An antibody Fv against acylphosphatase

The surface of acylphosphatase covered by this antibody Fv combined a loop and helix bearing an exposed phenylalanine, a neighboring loop rich in backbone hydrogen-bonding groups, and a basic tail. All structures and outcomes here came from computational prediction and may not reflect real binding.

Target: METGGGDCVSRGAGQDLVAVVFEVHGRVQGVFFRVHTQEHAQHLGLTGWVQNMPGGTVKGEAEGPSAQVEKMLHWLRHVGSPQSRIDQLDILEKKSIAQRNYSSFEIIRKKRA

Starting Fv: VH: QVQLVQSGAEVKKPGSSVKVSCKASGGTSNNNSISWVRQAPGQGLEWMGWINLGNGKTNYAQKFQGRVIITADESSNTAYMELNSLKSEDTAVYYCAKNLLLESDDEDDPDTAYLDIWGQGTMVTVSS VL: DIVLTQTPLSLPVSLGDQASISCRSSQSLVGSYIGTSLHWYLQKPGQSPKLLIYKVSERASGVPDRFSGSGSGTDFTLKISRVEAEDLGVYFCSQIDLSFITTFGAGTKLELK

This is the structural model for those sequences.
Amino acid sequence: METGGGDCVSRGAGQDLVAVVFEVHGRVQGVFFRVHTQEHAQHLGLTGWVQNMPGGTVKGEAEGPSAQVEKMLHWLRHVGSPQSRIDQLDILEKKSIAQRNYSSFEIIRKKRA
Amino acid sequence: QVQLVQSGAEVKKPGSSVKVSCKASGGTSNNNSISWVRQAPGQGLEWMGWINLGNGKTNYAQKFQGRVIITADESSNTAYMELNSLKSEDTAVYYCAKNLLLESDDEDDPDTAYLDIWGQGTMVTVSS
Amino acid sequence: DIVLTQTPLSLPVSLGDQASISCRSSQSLVGSYIGTSLHWYLQKPGQSPKLLIYKVSERASGVPDRFSGSGSGTDFTLKISRVEAEDLGVYFCSQIDLSFITTFGAGTKLELK
């Protein structure tokens, strides 16, 4: 709750927006991980992106209310897609934001060579 | 080639439990999801749930939620299906079957999945 | 929950006949990420089921070209151009979703008149 007569009034009433950049290690490619990540993020009302990385990891960014971002991080650390194995979740950046930078949660796909 | 070998037939009384094993032989594989499917005499196939042997995750059909427990022993590549509070309606052949993730031309995710390799089936008879 | 409805439940034939089996889904399978995951299995007498057709129309290894699958949306068909004795048994359609939740049709028994 904001107090003190309007000081520190956020742009979203009663919301504490955060952005996290994450990277997931393990058996996380070829197991529908990005599709399930998108679905779960959308369910939580989060925006951002998720992408397979050349080294076999999955990297992404999630934006939204702090409580919902923490639920997303829990899912990324302990649940994942049905066929995935999660060895490690790295939080590469976590910050408060004034407004979201993304309008949806998108899967970033690279062109096949 | 991977094969699925199931434990032998069982005769059980109503109210008891049964635990059927399914061993994957022919080496280790990253594609370790096992489904359980049953078939009552003269009836169709009924999916019960799956387990991933590599991560221990499970998912159960709603009809069996609360009565079925699917477990795994990663070191032996063996899945187990336990069905509790048996009734005569549970008399069936119980199959294990391995999900195959069909590779896509896209390097990212599989194109589809299906039940590729089936065990021989285990007859469970529930009678008083 | 997706329900698959097969018709007919019993299909008596003479050897050499054409046979056609219908599978109808309670929900459209178009637009799902793996929405082409409509498959057909054959269970011969005394045997475990075996994959026959995957992704609506693709024959599994070793399946003769007299078997064909077609359809889209909610309506799918398996056809046998000339029934042989080895084709007798029960045919099941099946679908699988991203969580590997699987459903089967009730089966169609292909049998001699």

Binder residues are labeled HC (heavy chain) or LC (light chain) and numbered sequentially along each chain; unlabeled residues belong to the target. Each step was compared with the parent, the best design up to that point.

HC D106P with LC F100A was expected to impair binding. HC Asp106 in CDR-H3 had no stable contact, whereas LC Phe100 in CDR-L3 had packed against Phe32 and Gln83. The variant could not be placed reliably, perhaps because alanine left a gap or proline constrained the loop.

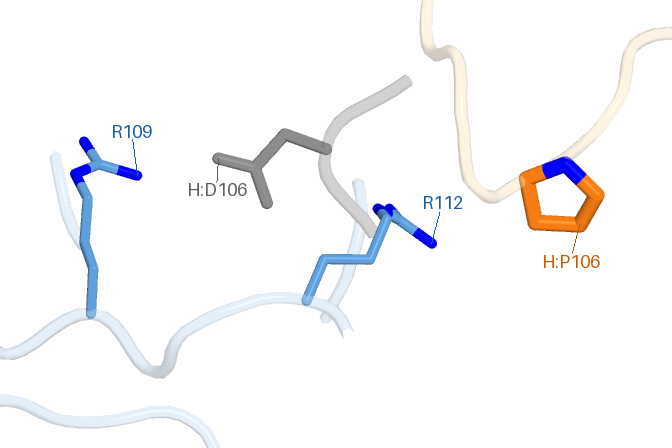
HC D106P overlaid on the parent's pose near Arg109 and Arg112, with the old side chain gray, the new one orange and target residues blue. Throughout, dashed lines are the polar contacts of just the one model drawn; the description keeps to bonds found in a majority of the models.

The predicted effect of HC D105W and HC D111G, both in CDR-H3, was improved engagement, making this the new parent. HC Asp105 had grazed Arg112; the tryptophan lay against the target's Asn52, while the glycine brushed Phe32. The pose shifted: HC Asp109 left Phe32 and Arg34, HC Leu101 reached Val31, and HC Glu103 bonded to the Gly30 backbone. Glycine's flexibility may have allowed this rearrangement, though neither swap was tested alone.

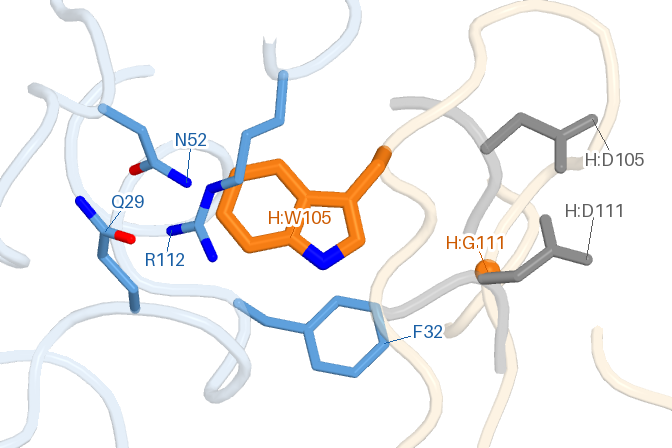
HC D105W and D111G near Gln29, Phe32, Asn52 and Arg112, with the old binder overlaid on the new pose.

HC T112S with LC S99Y was computed to be unfavorable. HC position 112 skimmed Phe32 either way. In CDR-L3, serine had grazed Pro82, while tyrosine packed against His36 and Glu39 and hydrogen-bonded to the latter. These added contacts did not explain the loss.

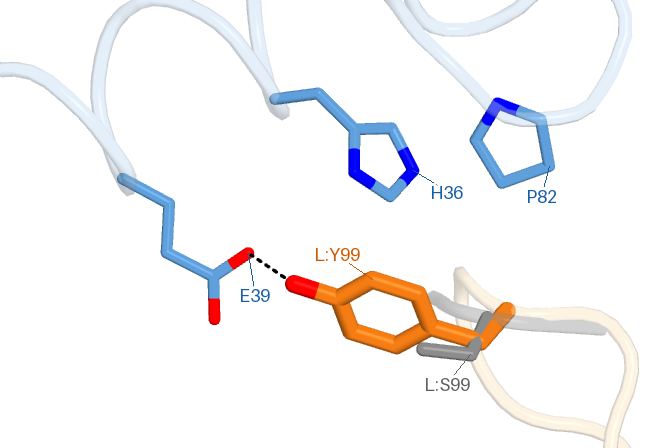
LC S99Y beside His36, Glu39 and Pro82.

The HC K57R, HC N99L variant was predicted to bind much more strongly and became the parent. In CDR-H2, lysine had bonded to the Val79 backbone; arginine reached Gly80 and Ser81 as well. Its guanidinium group can donate hydrogen bonds in several directions, which plausibly suited this run of carbonyls. The CDR-H3 leucine only brushed Gln83, but HC Trp50 gained packing there, so both swaps may have contributed.

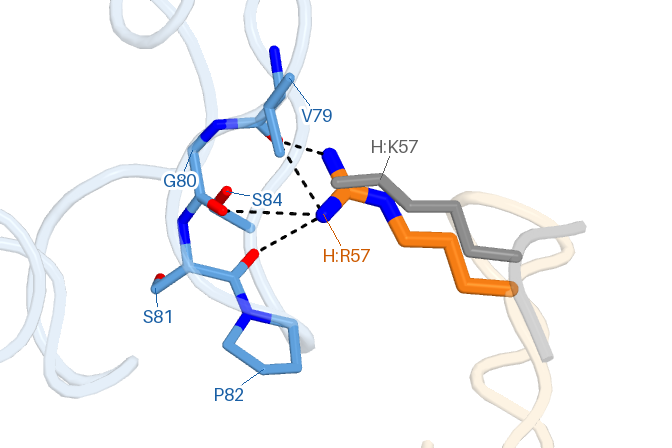
HC K57R against the loop spanning Val79 to Ser84.

HC W50Y with HC R57E severely impaired predicted binding, and no reliable pose emerged. In CDR-H2, the tryptophan had covered Pro82 and Gln83. Tyrosine offered a smaller ring, and glutamate could not donate the hydrogen bonds that arginine had supplied to the backbone.

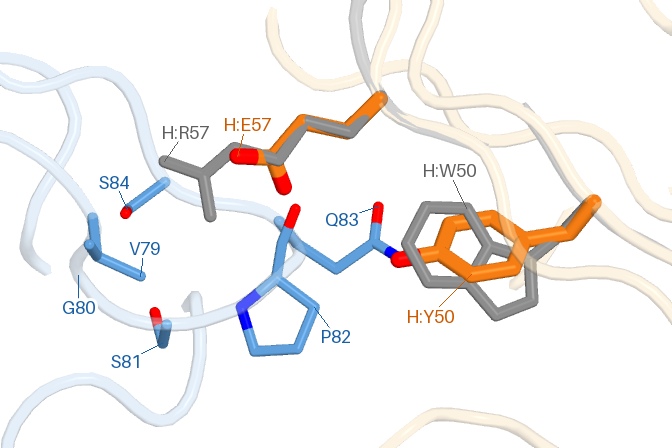
HC R57E and W50Y overlaid on the parent's pose beside Val79 to Ser84.

With HC N55K and HC T112G, predicted engagement fell sharply. HC Asn55 in CDR-H2 had bonded to the backbone of Pro82 and Ser84, while HC Thr112 had only grazed Phe32. The variant's placement was uncertain; lysine may have been too long to replace the compact amide, or glycine may have loosened CDR-H3.

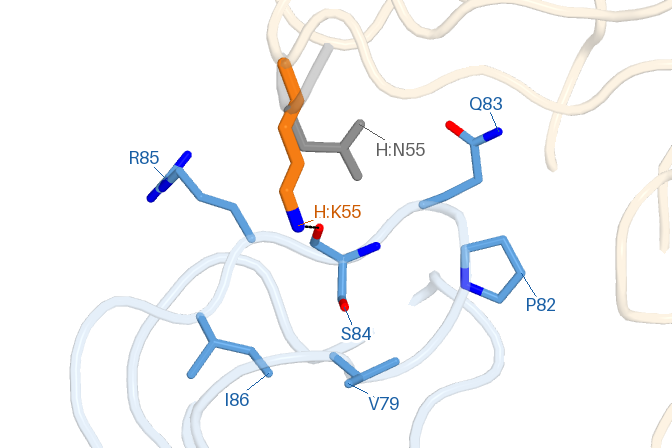
HC N55K near Pro82, Gln83, Ser84 and Arg85.

HC P110D with HC T112S had no appreciable computed effect, so the parent stayed. Before and after, these CDR-H3 positions made only glancing contact with Phe32, and HC position 110 with Arg109. Tolerance of HC T112S here suggested that LC S99Y had caused the earlier loss, although the parent differed.

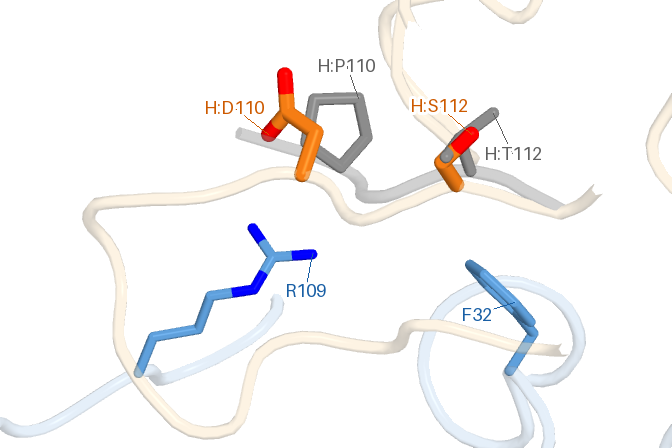
HC P110D and T112S near Phe32 and Arg109.

The HC N52S, HC G111D variant was predicted to bind less strongly. HC Asn52 in CDR-H2 had hydrogen-bonded to both the backbone and side chain of Gln83; the shorter serine kept only packing. The aspartate gained contact with Phe32 and a salt bridge to Arg109, but HC Trp50 and HC Leu101 lost their packing on Gln83. The new charge pair apparently could not compensate.

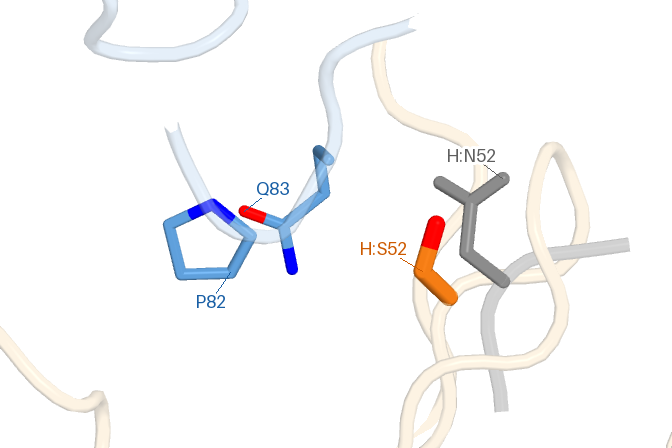
HC N52S beside Pro82 and Gln83.

HC S104H with LC L98A was predicted to impair binding. HC position 104 kept its backbone bond to Arg34. In CDR-L3, alanine likewise kept the backbone bond to His36 but lacked leucine's packing on His36 and Glu39. That lost cover over the helix was the likelier cause, since backbone bonds can survive a swap that removes a useful side chain.

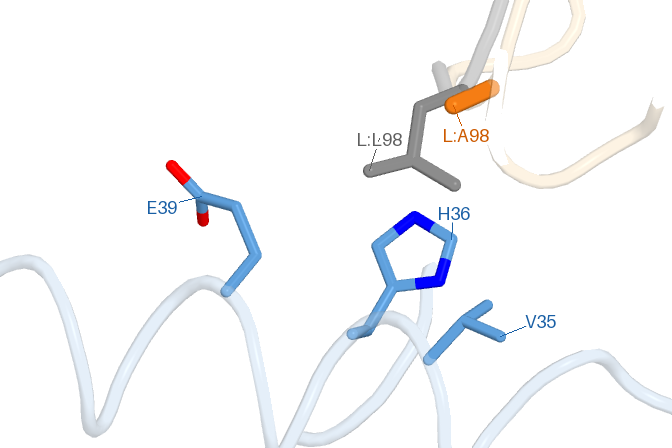
LC L98A facing Val35, His36 and Glu39.

LC Y33I and LC F100Y greatly reduced modeled engagement. LC Tyr33 in CDR-L1 had packed on Gln38 and Glu39 and bonded to Gln42; isoleucine reached only Val35. At LC position 100, tyrosine retained Pro82 and Gln83 but lost Phe32 and His36, perhaps because its hydroxyl fitted poorly. Both swaps gave up contacts along the helix.

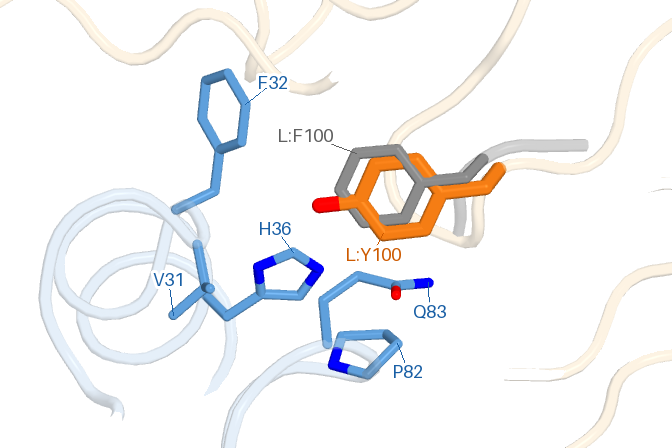
LC F100Y among Val31, Phe32, His36, Pro82 and Gln83.

HC N30F with HC L99F was unfavorable in the prediction. HC Asn30 in CDR-H1 had rested against Arg27, and HC Leu99 had brushed Gln83. Neither phenylalanine found a lasting contact, and HC Trp50 and HC Asn52 lost packing on Gln83, suggesting that the added bulk disturbed the fit.

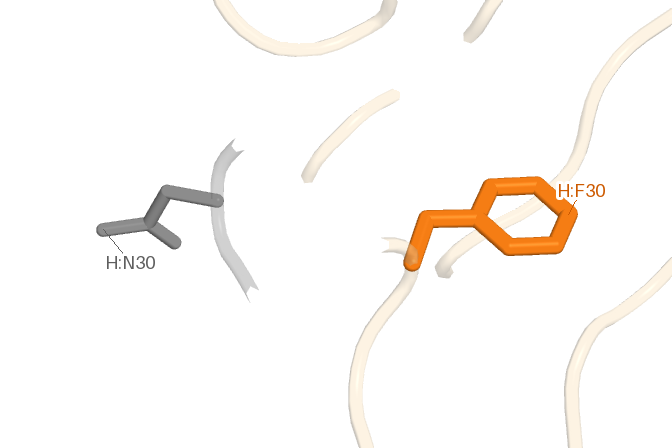
HC N30F, with the old binder overlaid on the new pose and no target residue close enough to draw.

The HC W105D, LC G35A variant was predicted to bind more strongly and was carried forward. The tryptophan had lain against the target's Asn52; the restored aspartate formed a salt bridge with Arg34 and a backbone bond with Lys110. HC Asp106 also paired with Arg112, and HC Glu107 bonded to the Lys110 backbone. LC position 35 in CDR-L1 had no stable contact either way. Acidic CDR-H3 seemed to suit the basic tail, and the earlier gain may have owed more to HC Gly111 than to tryptophan.

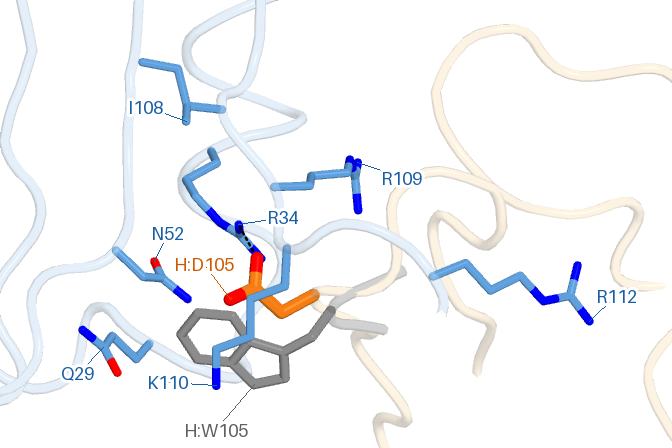
HC W105D near Arg34, Asn52, Arg109, Lys110 and Arg112.

HC W50Y with HC S104D was expected to weaken binding. Tyrosine only skimmed Pro82 and Gln83, where tryptophan had packed, and aspartate lost serine's backbone bond to Arg109, merely brushing it and Arg34. Both variants containing HC W50Y thus fared worse, consistent with a need for the larger ring, though each carried another swap.

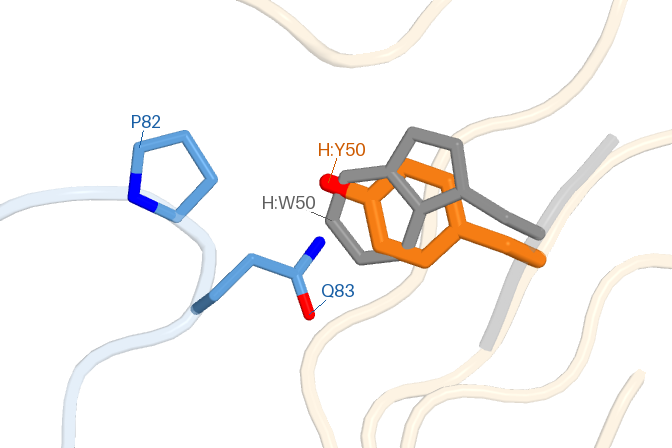
HC W50Y beside Pro82 and Gln83.

Predicted engagement dropped with HC E103S and HC E107R in CDR-H3. HC Glu103 had bonded to the backbone of Gly30, Val31 and Phe32 and formed a salt bridge with Arg34; serine kept only packing on Gly30. The arginine traded contact with Lys111 for Arg109 but brought positive charge to a basic region. Losing the carboxylate that fitted the loop's backbone amides was probably the larger cost.

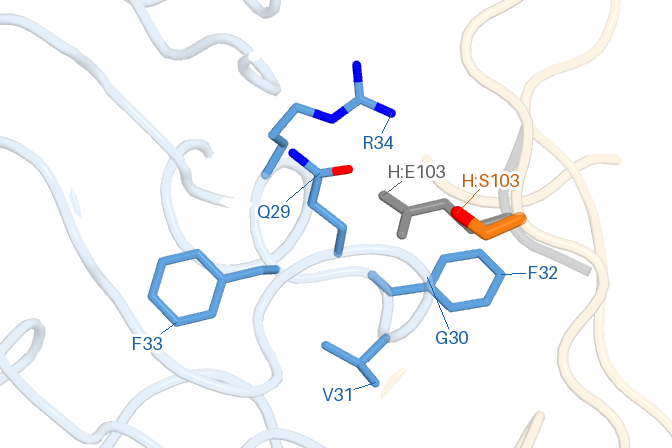
HC E103S against the segment from Gln29 to Arg34.

HC R57G with LC Y33T was computed to be unfavorable. Glycine gave up arginine's bonds to the Val79 and Ser81 backbone and its packing on Pro82. Threonine only brushed Val35, where tyrosine had packed on Val35 and Glu39. HC Asn52 found new backbone partners but released Gln83, apparently an inadequate exchange.

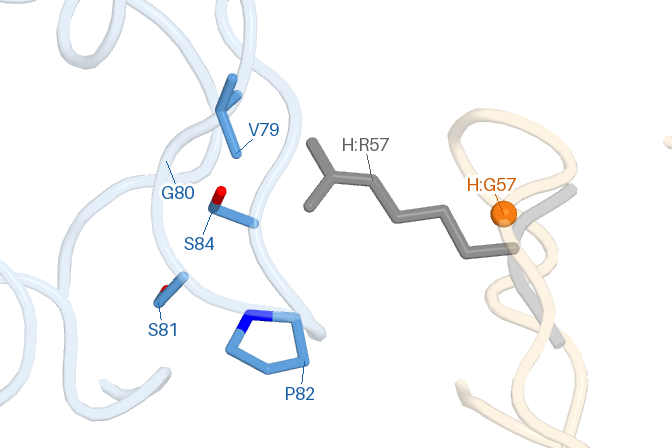
HC R57G beside the loop spanning Val79 to Ser84.

The best design was the parent that emerged from HC W105D and LC G35A. It differed from the start by HC K57R, N99L and D111G and LC G35A, and was predicted to bind far more strongly, with a confidently modeled interface.

Final Fv: VH: QVQLVQSGAEVKKPGSSVKVSCKASGGTSNNNSISWVRQAPGQGLEWMGWINLGNGRTNYAQKFQGRVIITADESSNTAYMELNSLKSEDTAVYYCAKLLLLESDDEDDPGTAYLDIWGQGTMVTVSS VL: DIVLTQTPLSLPVSLGDQASISCRSSQSLVGSYIATSLHWYLQKPGQSPKLLIYKVSERASGVPDRFSGSGSGTDFTLKISRVEAEDLGVYFCSQIDLSFITTFGAGTKLELK

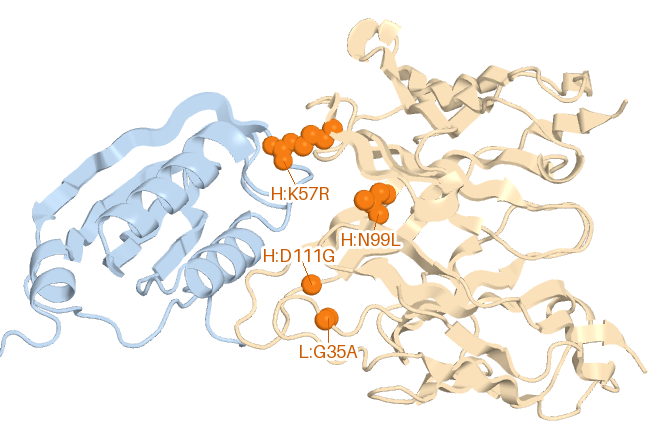
The final complex, with the target pale blue, the binder pale orange and side chains that differ from the start as orange spheres.

Although swaps always came in pairs, the predictions favored a consistent chemistry. The Val79 to Ser84 loop called for hydrogen-bond donors, namely HC Arg57, HC Asn52 and HC Asn55, with the broad ring of HC Trp50 over Pro82 and Gln83. The Gly30 to Arg34 segment and the basic tail suited carboxylates at HC positions 103, 105 and 106, with glycine retained at HC position 111. Phe32 and the adjoining helix favored hydrophobic cover from HC Leu101, LC Tyr33, LC Leu98 and LC Phe100. The models argued against shrinking these side chains, placing an acid at HC position 57, or adding aromatic bulk at HC positions 30 and 99 or LC position 99.